The target is a RES family NAD+ phosphorylase from Xanthomonas.

Target sequence: MSEFWRISAHKGHDGIGGLYVSGRWHSVGRHIVYSAEHPALALVETMAHLDLSLDDVPTNLMLFKIEIDTSLPTAVPHLPNGWQANQPMTRKIGDSWLKSANEPLLKVPSAILPHTTNIIVNPQHPAILSGGLIEISREPIWIDPRFLR

Starting minibinder: SSSEVRDVNVALSALLYLALAKREGLDQVPAYEEMAEVFRRNIRDPEAREILLAVLENLKREAERRQ

Folding the sequences together gives this model.
Amino acid sequence: MSEFWRISAHKGHDGIGGLYVSGRWHSVGRHIVYSAEHPALALVETMAHLDLSLDDVPTNLMLFKIEIDTSLPTAVPHLPNGWQANQPMTRKIGDSWLKSANEPLLKVPSAILPHTTNIIVNPQHPAILSGGLIEISREPIWIDPRFLR
Amino acid sequence: SSSEVRDVNVALSALLYLALAKREGLDQVPAYEEMAEVFRRNIRDPEAREILLAVLENLKREAERRQ
């Protein structure tokens, strides 16, 4: 089991948020969990995904510390140059990976900091449902209003 | 709360300051430099500080290319 980090307003790890919004690696209607190797990276990834305006800032974000069994089968896709700007392609990769259900894990570089790695999890995969992902802790995070003046 | 949460809250606030500065039409490069100094002074975990400073540098370089 290796330590990973997730920031989300959803309090479970069943990936239900993916049913309602798309992301870089999935089309809307998919159960999916995004995680990062460091809490600072989890934050940077979350800010990139939220498409924030100051009017839409979430007030219920949690920082989750999780453990993932990285010995599980892991897909590592080939990514051509320019992939960071090509979300239709990265969504197709993620959707195909979820549809095949072969590997519970997808290992991808961060679009924001390419030397770092994100682990994407299929929460409905049998290996994940049987304990391949466990929550260690959760803590609320918040915005300091002094930066919004 | 934990030192991880403290560092994340500092970073979250700084990234939103950058978004506000962009919306208000402020020069982006000085804003990134200001937040880099905030991170040097206030982010306590050295690995978190390295990650966050690298992200700001990438954002600053992108803003410079658009000038």

Every structure and binding outcome here is predicted by computation rather than measured.

## Mutant 1

Q: Binder A11, on helix 1, grazes target L43, and binder E47, on helix 3, rests against target H38. True or false: A11E with E47D would outperform the starting design?

A: False, it is predicted to underperform badly. No reliable pose emerges, so contacts cannot explain why, though a charge beside a leucine may be costly. The start remains the working design.

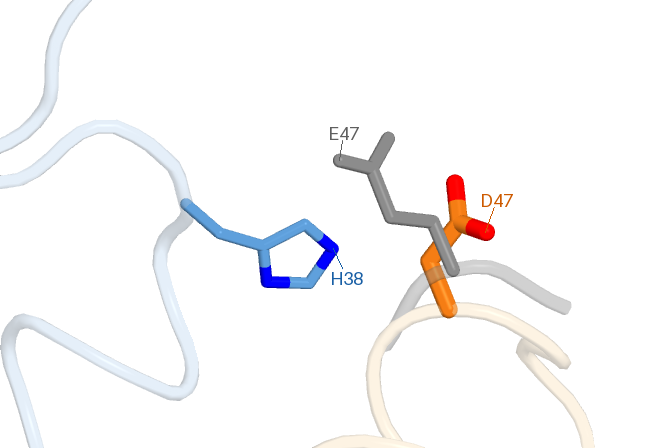
E47D, with the old side chain in gray, the new one in orange and target H38 in blue. In every panel, a dashed line is a polar contact in that particular model; the discussion ignores those that don't recur across predictions.

## Mutant 2

Q: On binder helix 1, N9 touches target I141 and hydrogen-bonds to the W142 backbone, while binder A11 and R23 meet target L43 and L54 respectively. N9M, A11L and R23F would impair recognition. True?

A: True, predicted recognition suffers greatly, and the binder cannot be placed reliably. Methionine cannot make asparagine's hydrogen bond, but any of the changes could be responsible.

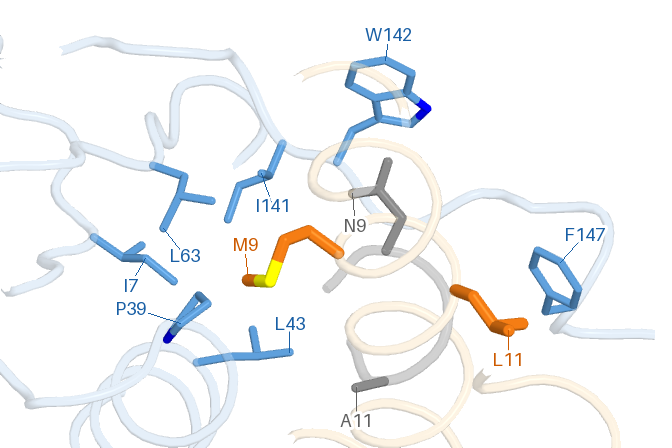
N9M and A11L near target L43, I141 and W142.

## Mutant 3

Q: Further along binder helix 1, L16 contacts target M47, V57 and I143, while binder L20 and R23 touch target L54. How do L16K, L20Y and R23M change affinity?

A: They probably leave it unchanged, by prediction, and are not kept. Binder K16 loses target M47 but hydrogen-bonds to the S53 backbone. Binder Y20 and M23 touch target L54 and S53 respectively. Gains and losses may cancel.

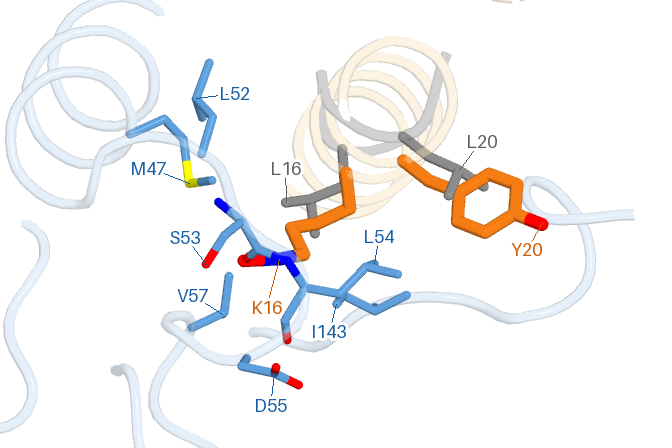
L16K and L20Y near target M47, S53, L54 and V57.

## Mutant 4

Q: Binder L15 lies against target L43 and M47, and binder L20 against target L54. Binder N58, on helix 3, hydrogen-bonds to the target's I112 backbone. How would L15K, L20Y and N58D change engagement?

A: They sharply weaken predicted engagement. Binder K15 trades target L43 for L52, binder Y20 keeps its partner, and binder D58 loses the bond. Both a charge on a hydrophobic patch and the missing bond plausibly contribute.

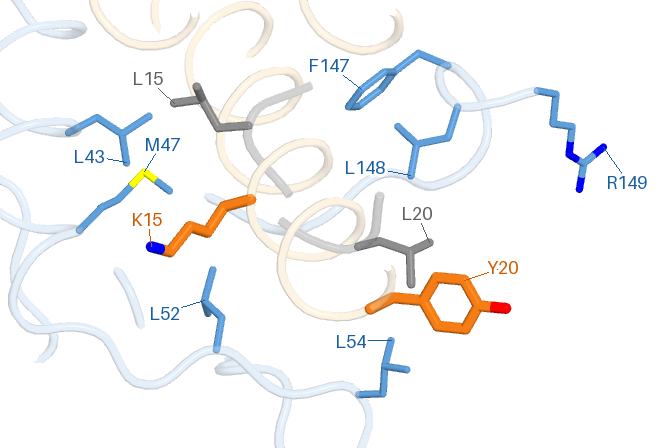
L15K and L20Y near target L43, M47, L52 and L54.

## Mutant 5

Q: Binder L20 leans on target L54. Would you expect L20E to loosen the binder's hold?

A: No, the predicted hold tightens, and L20E joins the working design. Binder E20 only brushes target L54, binder R23 shifts from there to target S53, and binder L16 also reaches that serine. A leucine seems unnecessary here, though the contacts do not clearly explain the gain.

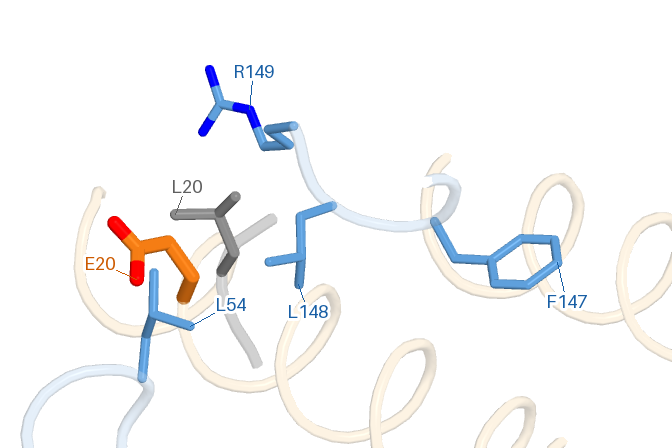
L20E with target L54, F147, L148 and R149.

## Mutant 6

Q: Binder S1, at the chain's tip, skims target E139. Binder S13 touches target F147 and hydrogen-bonds to the D144 backbone. True or false: S1M with S13N would outperform the working design?

A: True, it is predicted to bind better, and both changes are kept. Binder M1 settles against target W142 and F147. Binder N13 bonds to the backbones of target W142 and D144, also reaching I143 and L148. Its longer amide probably bridges what serine cannot, though either change could supply the gain.

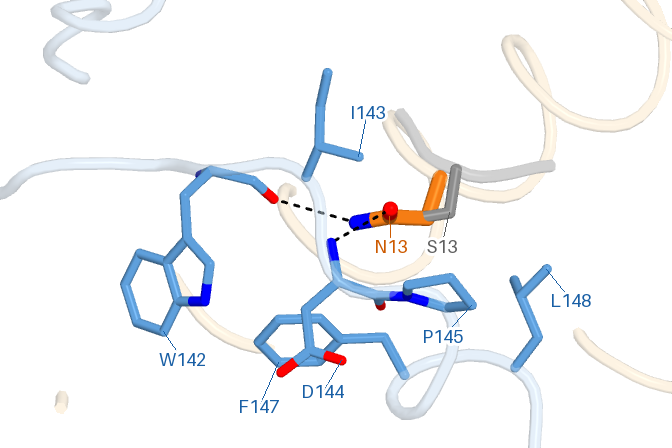
S13N with target W142, I143, D144 and L148.

## Mutant 7

Q: Binder A11 grazes target L43, binder L12 contacts target L43, M47, I141 and W142, and binder A19 has no lasting partner. A11V, L12I and A19I would impair recognition. True?

A: True, predicted recognition falls steeply. Binder V11 presses on target L43, binder I12 swaps target W142 for I143, and binder I19 skims target M47 and L52. All three side chains branch near the backbone, which may suit this helix poorly.

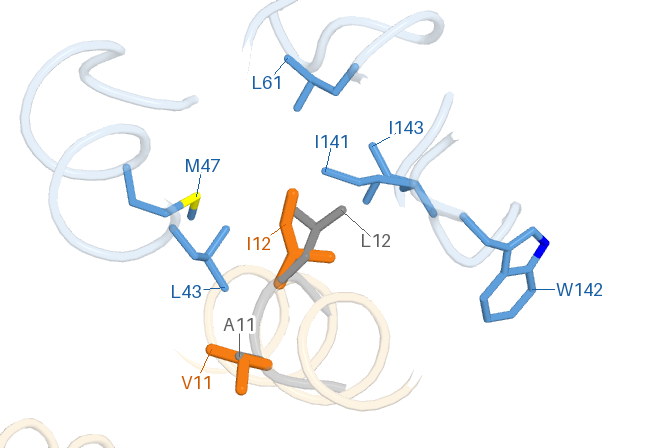
L12I and A11V near target L43, M47, I141 and I143.

## Mutant 8

Q: Binder I51, on helix 3, nestles among target H38, A40, L41 and L113. How does I51V change affinity?

A: It lowers predicted affinity. Binder V51 retains only target L113. Valine is one carbon smaller and probably cannot span this patch.

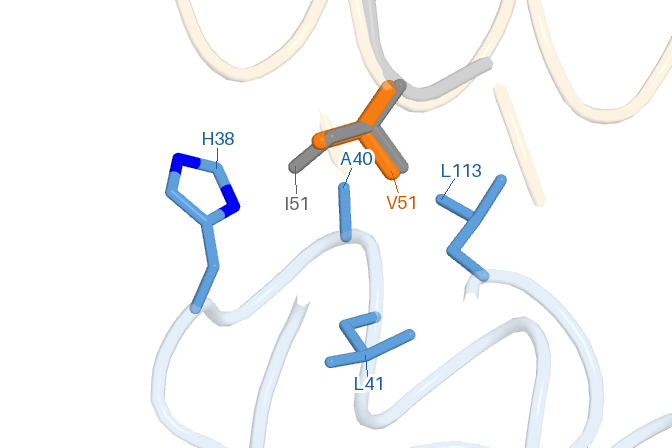
I51V with target H38, A40, L41 and L113.

## Mutant 9

Q: On helix 2, binder M35 touches target L148, and binder R41 hydrogen-bonds to the backbones of target L148 and R149. Binder A48 grazes target H38 and A40. How would M35Y, R41N and A48L change engagement?

A: They greatly weaken modelled engagement. Binder Y35 and N41 lose steady contact, and binder L48 only skims target A40. Asparagine is probably too short to replace arginine, though its effect is not isolated.

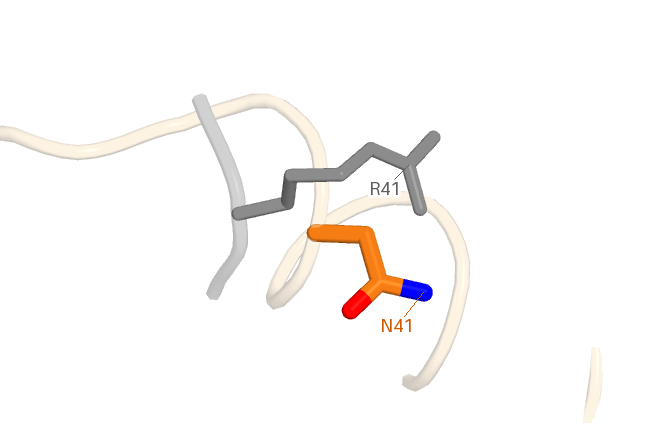
R41N, with the old binder laid onto the new pose and no target residue close enough to draw.

## Mutant 10

Q: Binder V8 sits among target P39, L43, L63 and I141. Binder A48 brushes target H38 and A40, which binder I51 contacts along with target L41 and L113. Would you expect V8W, A48N and I51W to loosen the hold?

A: Yes, the predicted hold loosens greatly. Binder N48 gains a hydrogen bond to target H38, but binder W8 loses target L43 and I141, and binder W51 loses target A40 and L41. The tryptophans may be too bulky for these sites.

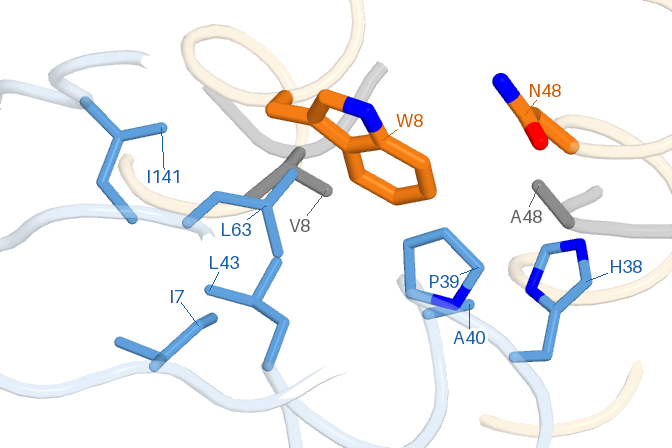
V8W and A48N near target H38, P39, A40 and L63.

## Mutant 11

Q: Binder N9 touches target I141 and F147 and bonds to the W142 backbone. Binder L12 contacts target L43, M47, I141 and W142, and binder L15 meets target M47. True or false: N9S, L12F and L15F would outperform the working design?

A: True, predicted binding improves, and all three are kept. Binder S9 preserves the bond. Binder F12 and F15 both cover target L43 and M47, the former newly reaching target L61 and I143. The rings probably fill this hydrophobic surface better, though no single change can take the credit.

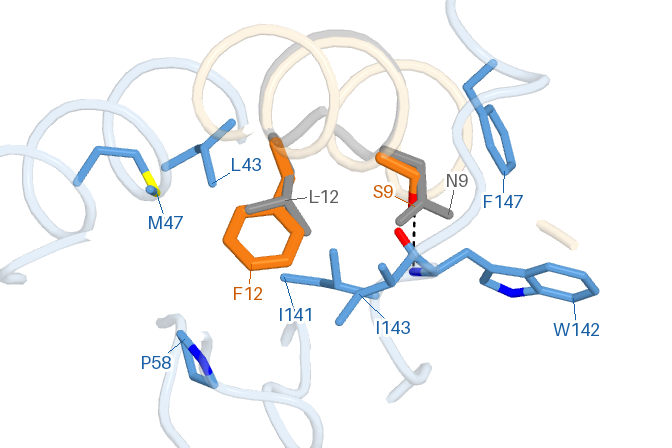
L12F and N9S near target L43, M47, W142 and I143.

## Mutant 12

Q: Binder A14 grazes target L148, binder loop residue D45 hydrogen-bonds to target H38, and binder I51 contacts target H38, A40 and L113. A14P, D45N and I51M would impair recognition. True?

A: True, predicted recognition is severely impaired. There is no dependable pose to interpret. Proline may disrupt helix 1, but this mutant cannot separate the three effects.

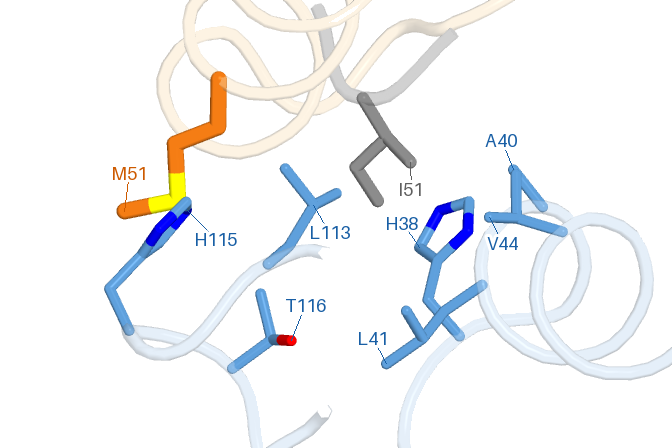
I51M, laid onto the earlier design's pose, near target H38, A40 and L113.

## Mutant 13

Q: Binder N13 hydrogen-bonds to the backbones of target W142 and D144. How does N13W change affinity?

A: It is predicted to lower it. Binder W13 lies against target I143, P145 and L148 but makes neither bond. Hydrophobic bulk apparently cannot replace a polar partner for this stretch of backbone.

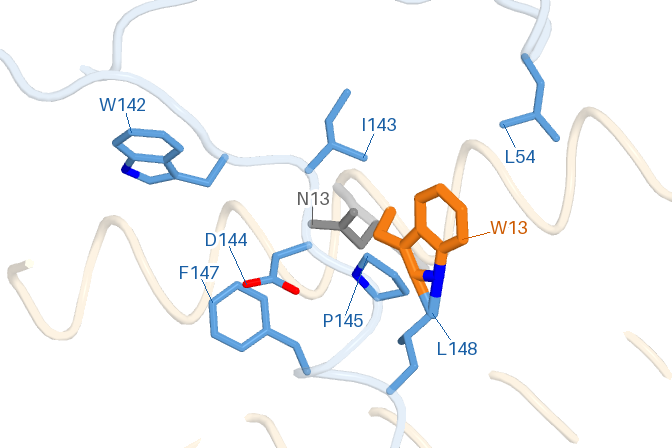
N13W with target W142, I143, D144, P145 and L148.

## Mutant 14

Q: Binder N42, on helix 2, bonds to the backbones of target F147 and R149. Binder V55, on helix 3, touches target V44 and L113. How would N42E and V55Y change engagement?

A: They leave predicted engagement about the same and are not kept. Binder E42 loses steady contact, while binder Y55 trades target L113 for I112. Either the lost bonds matter little or the tyrosine compensates.

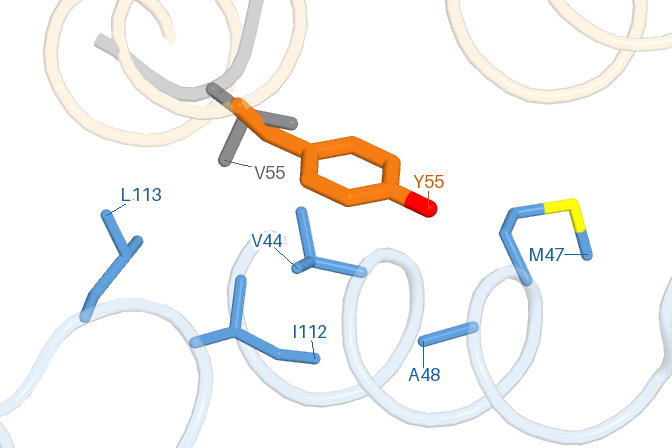
V55Y with target V44, I112 and L113.

## Mutant 15

Q: Binder A14, midway along helix 1, lightly touches target L148. Would you expect A14P alone to loosen the hold?

A: Yes, the computed hold loosens drastically, leaving no reliable pose. Proline lacks the backbone NH that a helix uses for hydrogen bonding, so it probably distorts the main binding helix. That could suffice to explain mutant 12.

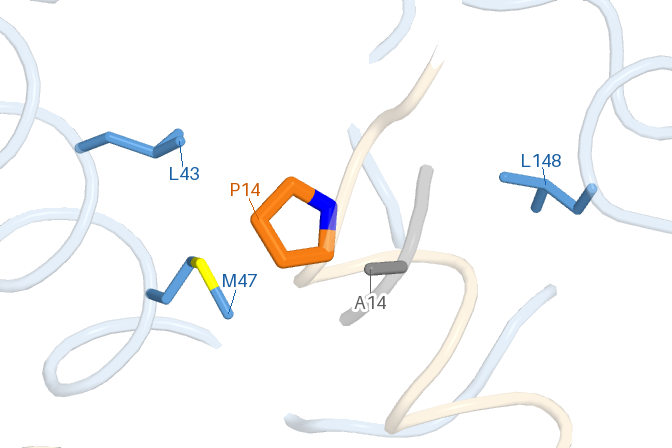
A14P with target L43, M47 and L148.

## Mutant 16

Q: Binder R6 skims target F147. Binder S9 touches that ring too and bonds to the target's W142 backbone. True or false: R6M with S9P would outperform the working design?

A: False, it is expected to underperform. Binder M6 has no stable partner, and binder P9 touches target W142 without the bond. That loss, or strain in the helix, may be responsible.

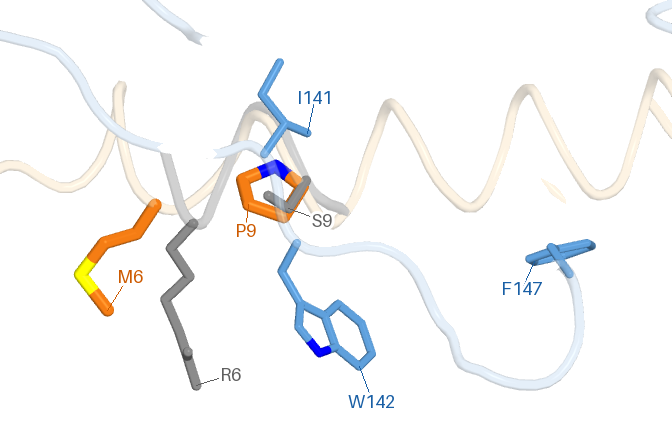
S9P and R6M near target I141, W142 and F147.

## Mutant 17

Q: Binder I51 contacts target H38, A40 and L113, and binder L52 rests on the same alanine. I51F and L52V would impair recognition. True?

A: True, predicted recognition declines. Binder F51 keeps its partners and adds target T116, while binder V52 scarcely reaches target A40. The ring may fit awkwardly, or the valine may leave a gap.

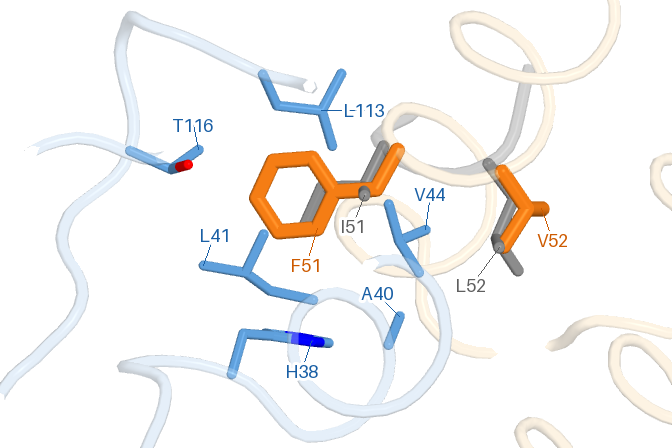
I51F and L52V near target H38, A40, L113 and T116.

## Mutant 18

Q: Binder V10, on helix 1, lies against target F147. How does V10I change affinity?

A: Predicted affinity stays about level, so valine remains. Binder I10 touches the same ring, and its extra carbon apparently adds nothing useful.

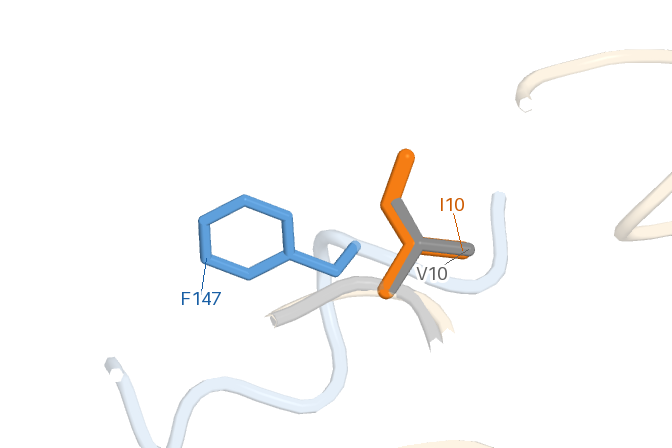
V10I beside target F147.

## Mutant 19

Q: Binder S2, in the opening loop, hydrogen-bonds to target E139 through both backbone and side chain. How would S2N change engagement?

A: It weakens predicted engagement. Binder N2 keeps only the side-chain bond, and binder M1 leaves target W142 and F147. The smaller serine probably seats the chain's tip better.

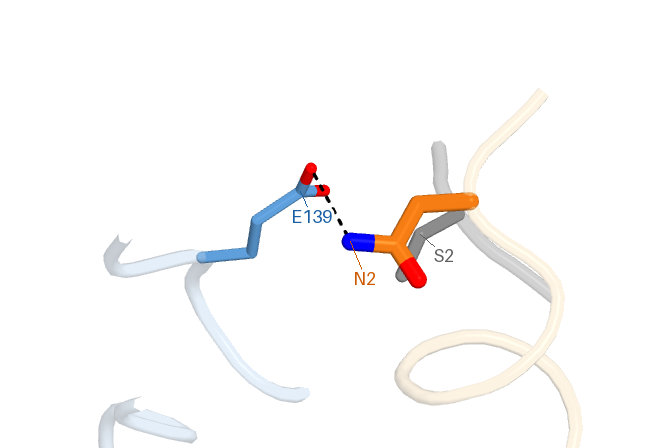
S2N beside target E139.

## What the target wants

The best design is mutant 11, which carries S1M, N9S, L12F, S13N, L15F and L20E and is predicted to bind far better than the start.

Final sequence: MSSEVRDVSVAFNAFLYLAEAKREGLDQVPAYEEMAEVFRRNIRDPEAREILLAVLENLKREAERRQ

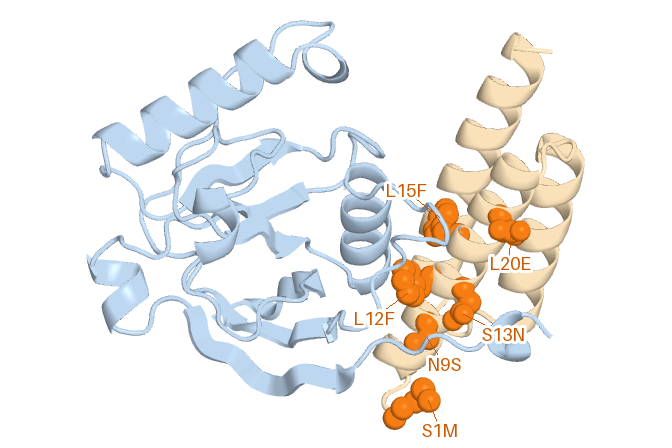
The final complex, with the target in pale blue, the binder in pale orange and side chains that differ from the start as orange spheres.

The predictions favor an unbroken helix 1 with a hydrophobic face. Binder V5, V8, F12 and F15 cover target L43, M47, L61, L63, I141 and I143, with compact side chains at the first two positions and rings at the others. Alongside, they favor small polar residues: binder S2 for target E139, and binder S9 and N13 for the target backbone at W142 and D144.

On helix 3, isoleucine is favored at binder position 51, facing target H38, A40 and L113. On helix 2, binder M35 and R41 reach the target's tail and appear worth keeping. Binder position 20 does better with glutamate than leucine, and position 10 accepts valine or isoleucine.

The predictions argue most directly against proline at binder position 14, tryptophan at 13, valine at 51 and asparagine at 2. Enlarging binder A11, placing lysine at 15 or proline at 9, and putting large rings at 8 or 51 also look unfavorable, although those changes appear only in combination with others.